# Reading a nanobody's interface with sigma-70

A serine at the very end of the target chain offers its backbone to a nanobody, at the edge of a mostly helical site. The target is RNA polymerase subunit sigma-70 from Ruminococcus, possibly just one domain of it. All structures and binding outcomes here are computed, and none comes from an assay.

Target sequence: MTETELTTRHWLNRAFYADKKAKALEMLVRQCRERAEGLSRCSEGNDKGRSDGAENGTENALMKLAEMERKADAQRVEAVNVLAEIQTIISGLHDDDLEAVLIHRYILFHTIEQTAEIMNYHPNTVKSKVKKAIQKLCTEMS

Starting nanobody: QVQLQESGGGLVQAGGSLRLSCAASGNISDIKFMGWYRQAPGKEREFVAAIFGSGNTAYADSVKGRFTISRDNAKNTVYLQMNSLKPEDTAVYYCASVYRGYWGQGTQVTVSS

Computed backbone of the complex, before any changes:
Amino acid sequence: MTETELTTRHWLNRAFYADKKAKALEMLVRQCRERAEGLSRCSEGNDKGRSDGAENGTENALMKLAEMERKADAQRVEAVNVLAEIQTIISGLHDDDLEAVLIHRYILFHTIEQTAEIMNYHPNTVKSKVKKAIQKLCTEMS
Amino acid sequence: QVQLQESGGGLVQAGGSLRLSCAASGNISDIKFMGWYRQAPGKEREFVAAIFGSGNTAYADSVKGRFTISRDNAKNTVYLQMNSLKPEDTAVYYCASVYRGYWGQGTQVTVSS
């Protein structure tokens, strides 16, 4: 695989990594929310004469949750924007079959085998069409 | 290595038109793909339009039918004709060859109601 083909594959994979990061941040938000809710329950159950330590921990947890939510929302928007960019640029190939193969692989994140099943191709045919599509895109984007 | 310079931004009334220019200079023989991106205040940068080495074009759904990208190879310049402008089009517009990592400094477009 040539250096320019590797660069093109890396460029296409931006959507996958942006999507994975967005999902990871959403999982961290859930974790952070559970901790904040746990501290609130503990603070309510134990907070008869020790207001400063429990209240500070709850406030810190809620501030951290709000910041994590902002980061997760920003990353989700970034992931949507990257997907839309790549999908639009793939459409510029003006080859319906190669476009469809790239959509399965790089927008929908289907494996070679899943793509082959959906499109009624042999997996080796999908591999060949992916290579051809990347070569064409590499030429167009140079 | 490559310098990209946008121009043509400004203030325009809703429904109006602007034409943005992106002049390329330096070692430009390898640059065949050019795109326009925009970033509104408080929002992430988004794709607007692209022109490929083949002459093929691609547009974001939000601008299809209103914006037209074109190229003058003799001048090493890419244009974005923006018609039927809306307040939502207000942003800093950047030209770029993102595959090669080249970005212009941006030009402000402001669409008033």

Numbering runs sequentially along each chain, without antibody conventions. Each mutant is compared with the parent sequence, the best design so far, and every substitution is in the binder.

## CDR2 and the neighbouring CDR1

Gly53 in CDR2 only grazes the target's Glu140. Would alanine in its place make binding worse or better?

Prediction: Better. Ala53 packs against Glu140 and hydrogen-bonds to it through the backbone. The methyl group may help settle the loop. This mutant becomes the parent.

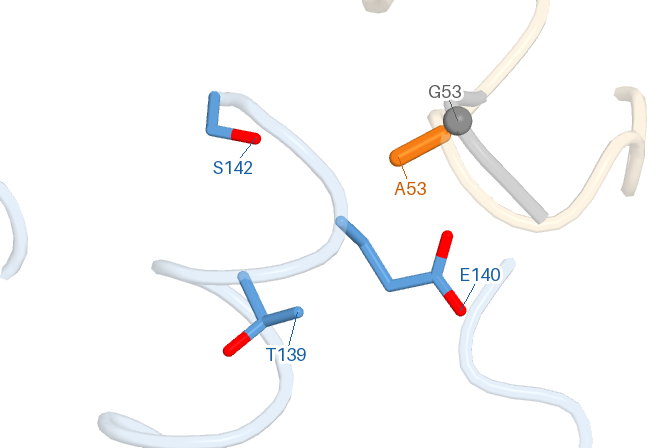
Alanine in place of Gly53 near target Thr139, Glu140 and Ser142, with the old side chain gray, the new one orange and target residues blue. The close-ups each come from a single predicted structure, whose polar contacts are dashed; some don't hold up in repeat predictions, and the text doesn't count them.

Phe52 rests on the target's Ile89, Gly92 and Glu140, and Ala58 on its Thr88. Is binding preserved with leucine in place of Phe52 and valine in place of Ala58?

Prediction: Preserved and greatly improved. Leu52 gives up Ile89, Val58 picks it up, and the binder's Asn56 gains a hydrogen bond to the target's His94. The pair may share the helix surface more comfortably, though neither can take the credit alone. Both carry forward.

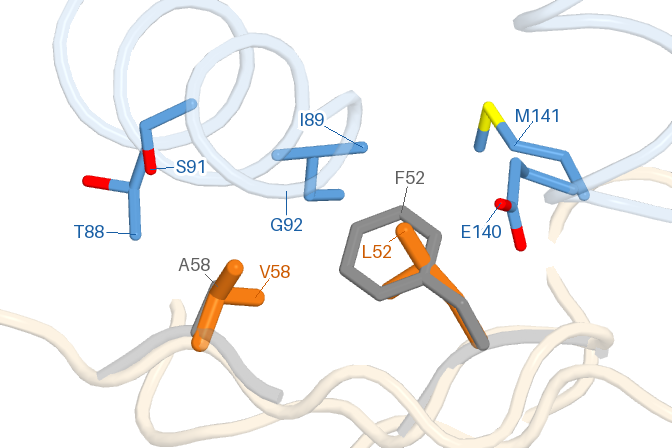
Leucine in place of Phe52 and valine in place of Ala58, with target Thr88, Ile89, Gly92 and Glu140.

Phe33 in CDR1 lies against the target's Ile89 and Met141 and makes a backbone hydrogen bond with Ser142, while Leu52 meets Gly92 and Glu140. What do tyrosine in place of Phe33 and valine in place of Leu52 do to affinity?

Prediction: They reduce it sharply. The mutant finds no reliable binding position. A hydroxyl among nonpolar neighbours or a shorter reach at 52 could be responsible.

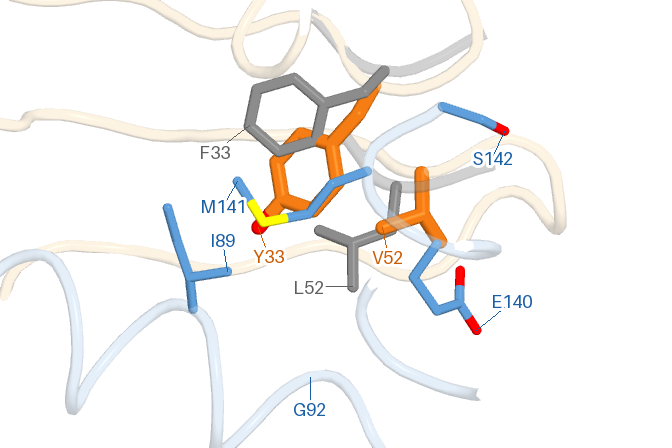
Tyrosine in place of Phe33 and valine in place of Leu52, laid onto the parent's pose near target Ile89, Gly92, Glu140 and Met141.

Asp30 in CDR1 just brushes the target's Ser142. How does affinity change with proline in its place?

Prediction: It holds steady. Pro30 makes no lasting contact, and the binder's Lys32 loses its backbone bond to Ser142, apparently at little cost. The parent stays.

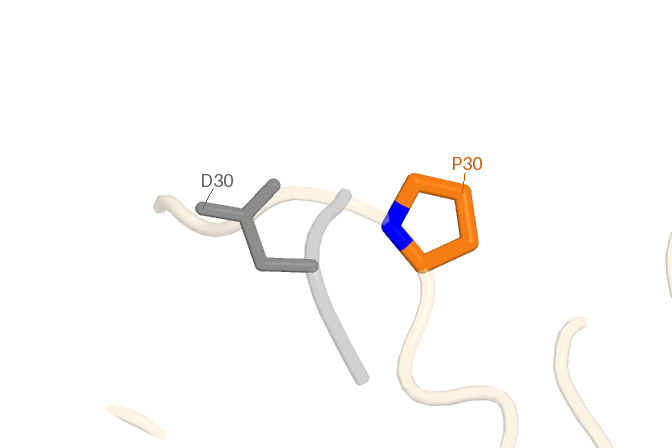
Proline in place of Asp30, with the old binder laid onto the new pose and no target residue close enough to draw.

Return to Phe33, on the target's Ile89 and Met141, and Val58, on Thr88 and Ile89. Would valine in place of Phe33 and glycine in place of Val58 make binding worse or better?

Prediction: Much worse. Val33 packs only on Met141, Gly58 hardly reaches Thr88, and the binder shifts. Both positions lose Ile89, as does the binder's Phe47. Shrinking two side chains at once probably leaves too little nonpolar contact.

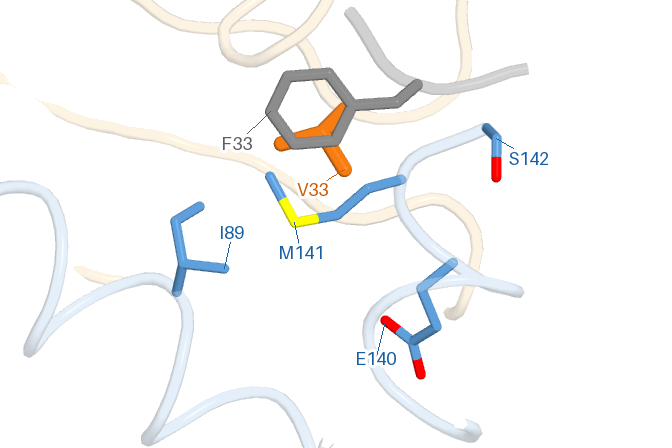
Valine in place of Phe33, with target Ile89, Glu140, Met141 and Ser142.

Is binding preserved with lysine in place of Val58, which covers the target's Thr88 and Ile89?

Prediction: No, it is reduced. Lys58 keeps both contacts and adds a hydrogen bond to the backbone of the target's Ser91, but binder residues 32 and 33 lose their backbone bonds to Ser142. The long side chain may disturb the wider fit.

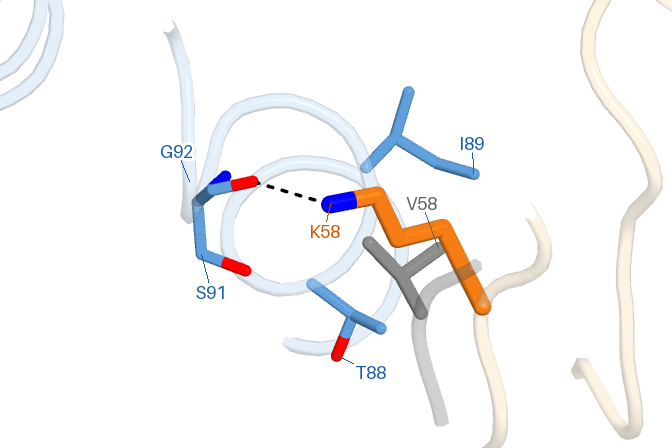
Lysine in place of Val58, with target Thr88, Ile89, Ser91 and Gly92.

Lys32 in CDR1 holds the target's Ser142 backbone to backbone. What does tyrosine in its place do to affinity?

Prediction: It reduces it greatly, leaving no dependable pose. A backbone contact does not explain this, though the ring might crowd the target or reshape the loop.

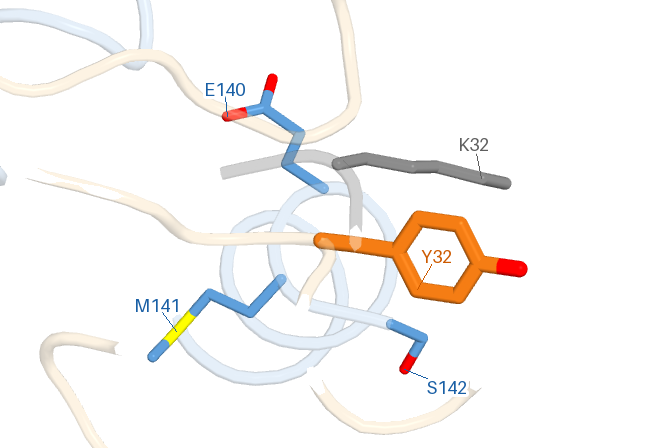
Tyrosine in place of Lys32, with target Glu140, Met141 and Ser142.

How does affinity change with methionine in place of Val58, on that same Thr88 and Ile89 patch of the target?

Prediction: It falls steeply. Met58 touches Thr88 and Gly92 but misses Ile89. Together with lysine, this suggests that a compact shape matters here and hydrophobicity alone is not enough.

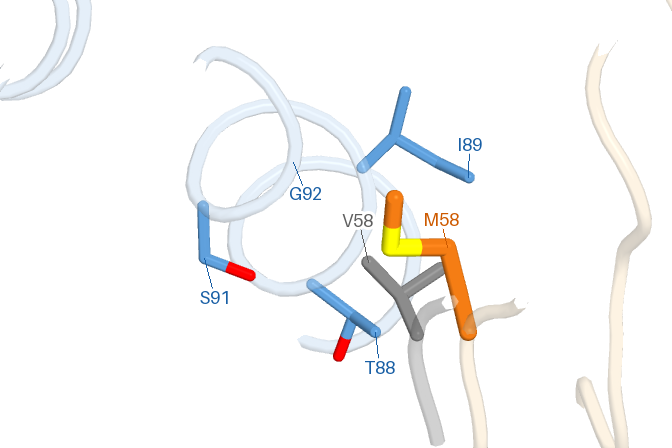
Methionine in place of Val58, with target Thr88, Ile89, Ser91 and Gly92.

## Around the rim

Arg100 in CDR3 has no steady contact with the target. Would tyrosine in its place make binding worse or better?

Prediction: Neither. Tyr100 leans on the target's Ser142, but a contact this peripheral seems to add little. Arginine stays.

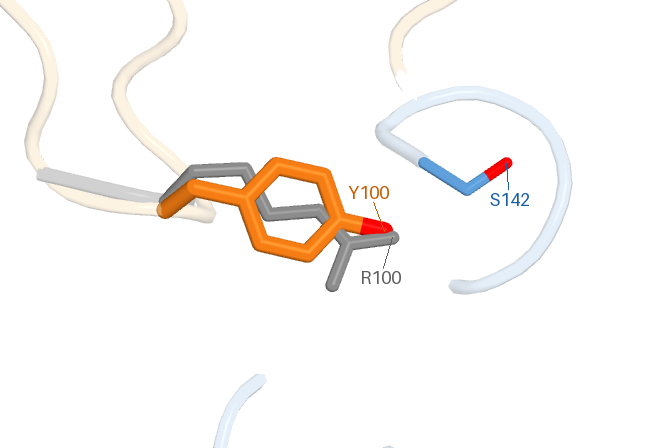
Tyrosine in place of Arg100, with target Ser142.

Is binding preserved with glutamate in place of Asp30, at the fringe of the target's Ser142?

Prediction: Yes, essentially. Glu30 has the same charge and the same faint contact, so the parent is kept.

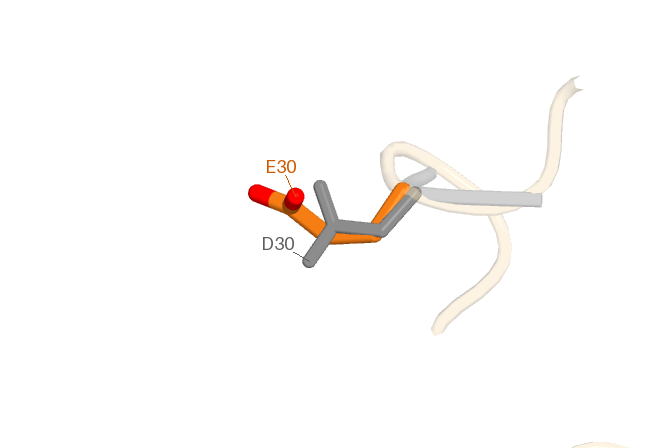
Glutamate in place of Asp30, with no target residue close enough to draw.

Ile31 in CDR1 skims the target's Ser142, and Ala53 packs and hydrogen-bonds with Glu140. What do leucine in place of Ile31 and glycine in place of Ala53 do to affinity?

Prediction: They leave it about the same. Leu31 stays marginal, and Gly53 loses the packing but keeps the backbone bonds. Those bonds may matter more than the methyl group in this parent, although Leu31 could mask a loss. Neither substitution is kept.

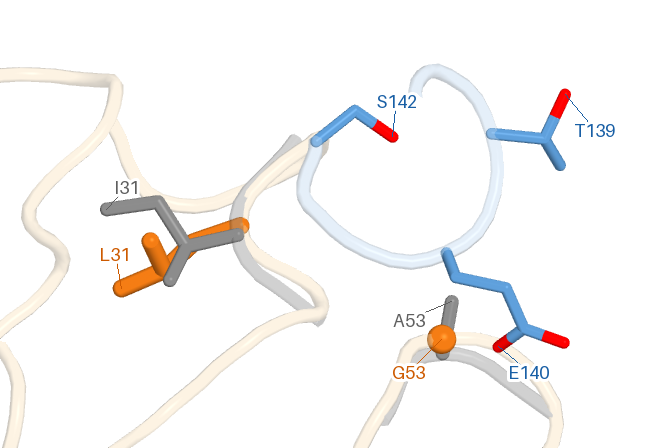
Glycine in place of Ala53 and leucine in place of Ile31, with target Thr139, Glu140 and Ser142.

Tyr59 in CDR2 barely reaches the target's Thr88. How does affinity change with phenylalanine in its place?

Prediction: It holds steady. Phe59 is equally remote, so the hydroxyl seems dispensable. The parent stands.

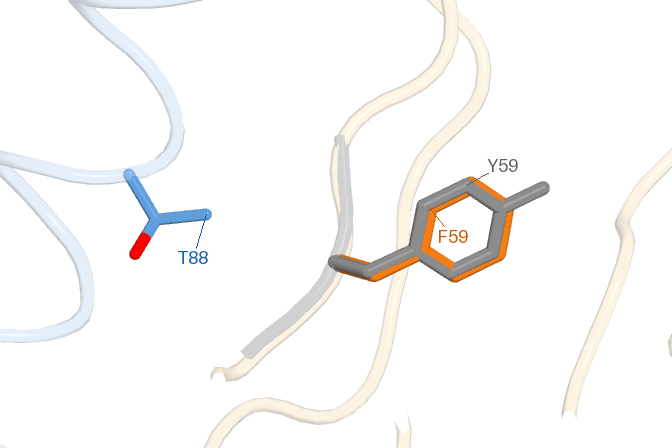
Phenylalanine in place of Tyr59, with target Thr88.

## The contact faces of CDR2 and CDR3

Leu52 sits against the target's Gly92 and Glu140. Would tyrosine in its place make binding worse or better?

Prediction: Worse. Tyr52 adds packing and a hydrogen bond to the backbone of Ile89. However, the binder's Val58 loses Ile89, and Asn56 loses its bonds to Gly92 and His94. The ring appears to gain contacts at its neighbours' expense.

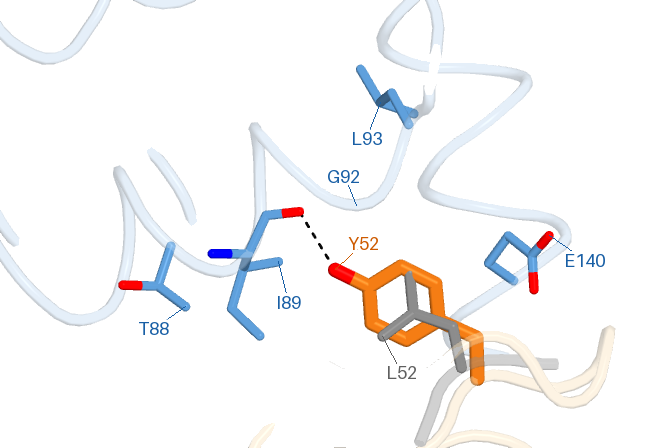
Tyrosine in place of Leu52, with target Thr88, Ile89, Gly92, Leu93 and Glu140.

Tyr99 in CDR3 packs on the target's Thr7, Thr8, Trp11 and Met141, and hydrogen-bonds to Thr8. Is binding preserved with leucine in its place?

Prediction: Preserved and improved. Leu99 gives up Thr7 and the hydrogen bond but keeps Thr8, Trp11 and Met141. A smaller nonpolar side chain probably fits this patch more snugly. This mutant becomes the parent.

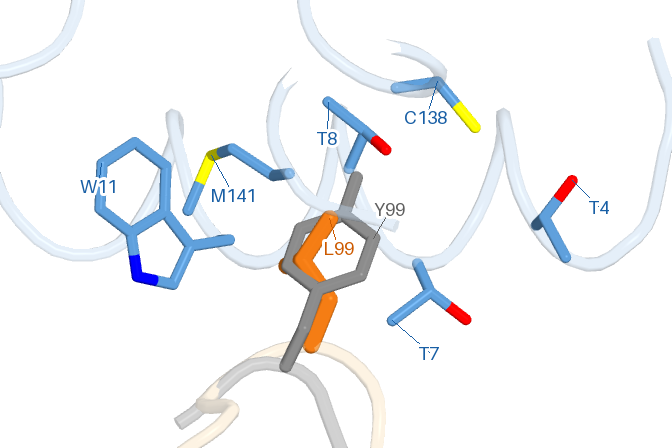
Leucine in place of Tyr99, with target Thr7, Thr8, Trp11 and Met141.

What does lysine in place of Leu99, against the target's Thr8, Trp11 and Met141, do to affinity?

Prediction: It reduces it. Lys99 recovers Thr7 and the hydrogen bond to Thr8 but loses Trp11. That bond seems a poor trade for nonpolar packing, so leucine stays.

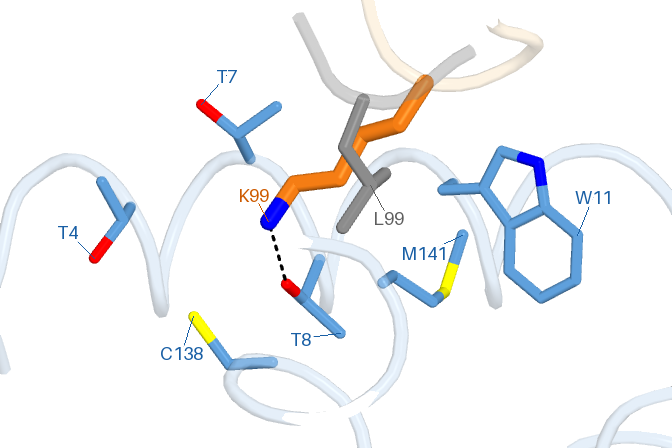
Lysine in place of Leu99, with target Thr7, Thr8, Trp11 and Met141.

## What this target wants

The best design carries Leu52, Ala53, Val58 and Leu99. It has a confidently modelled interface and is predicted to bind far better than the starting nanobody.

Final sequence: QVQLQESGGGLVQAGGSLRLSCAASGNISDIKFMGWYRQAPGKEREFVAAILASGNTVYADSVKGRFTISRDNAKNTVYLQMNSLKPEDTAVYYCASVLRGYWGQGTQVTVSS

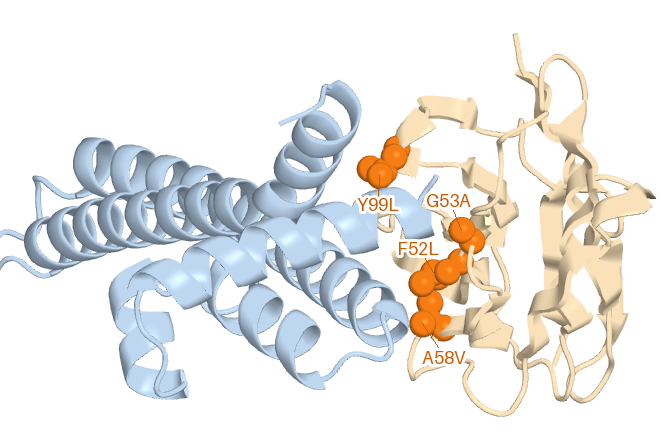
The final complex, with the target pale blue, the binder pale orange and the side chains that differ from the start as orange spheres.

The predictions favor modestly sized nonpolar side chains at three binder positions: leucine at 52 against the target's Gly92 and Glu140, valine at 58 on Thr88 and Ile89, and leucine at 99 on Trp11 and Met141. They also favor keeping Lys32 and Phe33, whose backbones hold Ser142, and a small residue at 53 beside Glu140.

The binder's Ser54 and Asn56 add hydrogen bonds, while framework Tyr37 and Phe47 lie along the target's helix around Glu85, though none of these is varied. Positions 30, 31, 59 and 100 tolerate the substitutions tried. The predictions argue against tyrosine at 32 or 52, long side chains at 58, lysine at 99, and shrinking 33 and 58 together.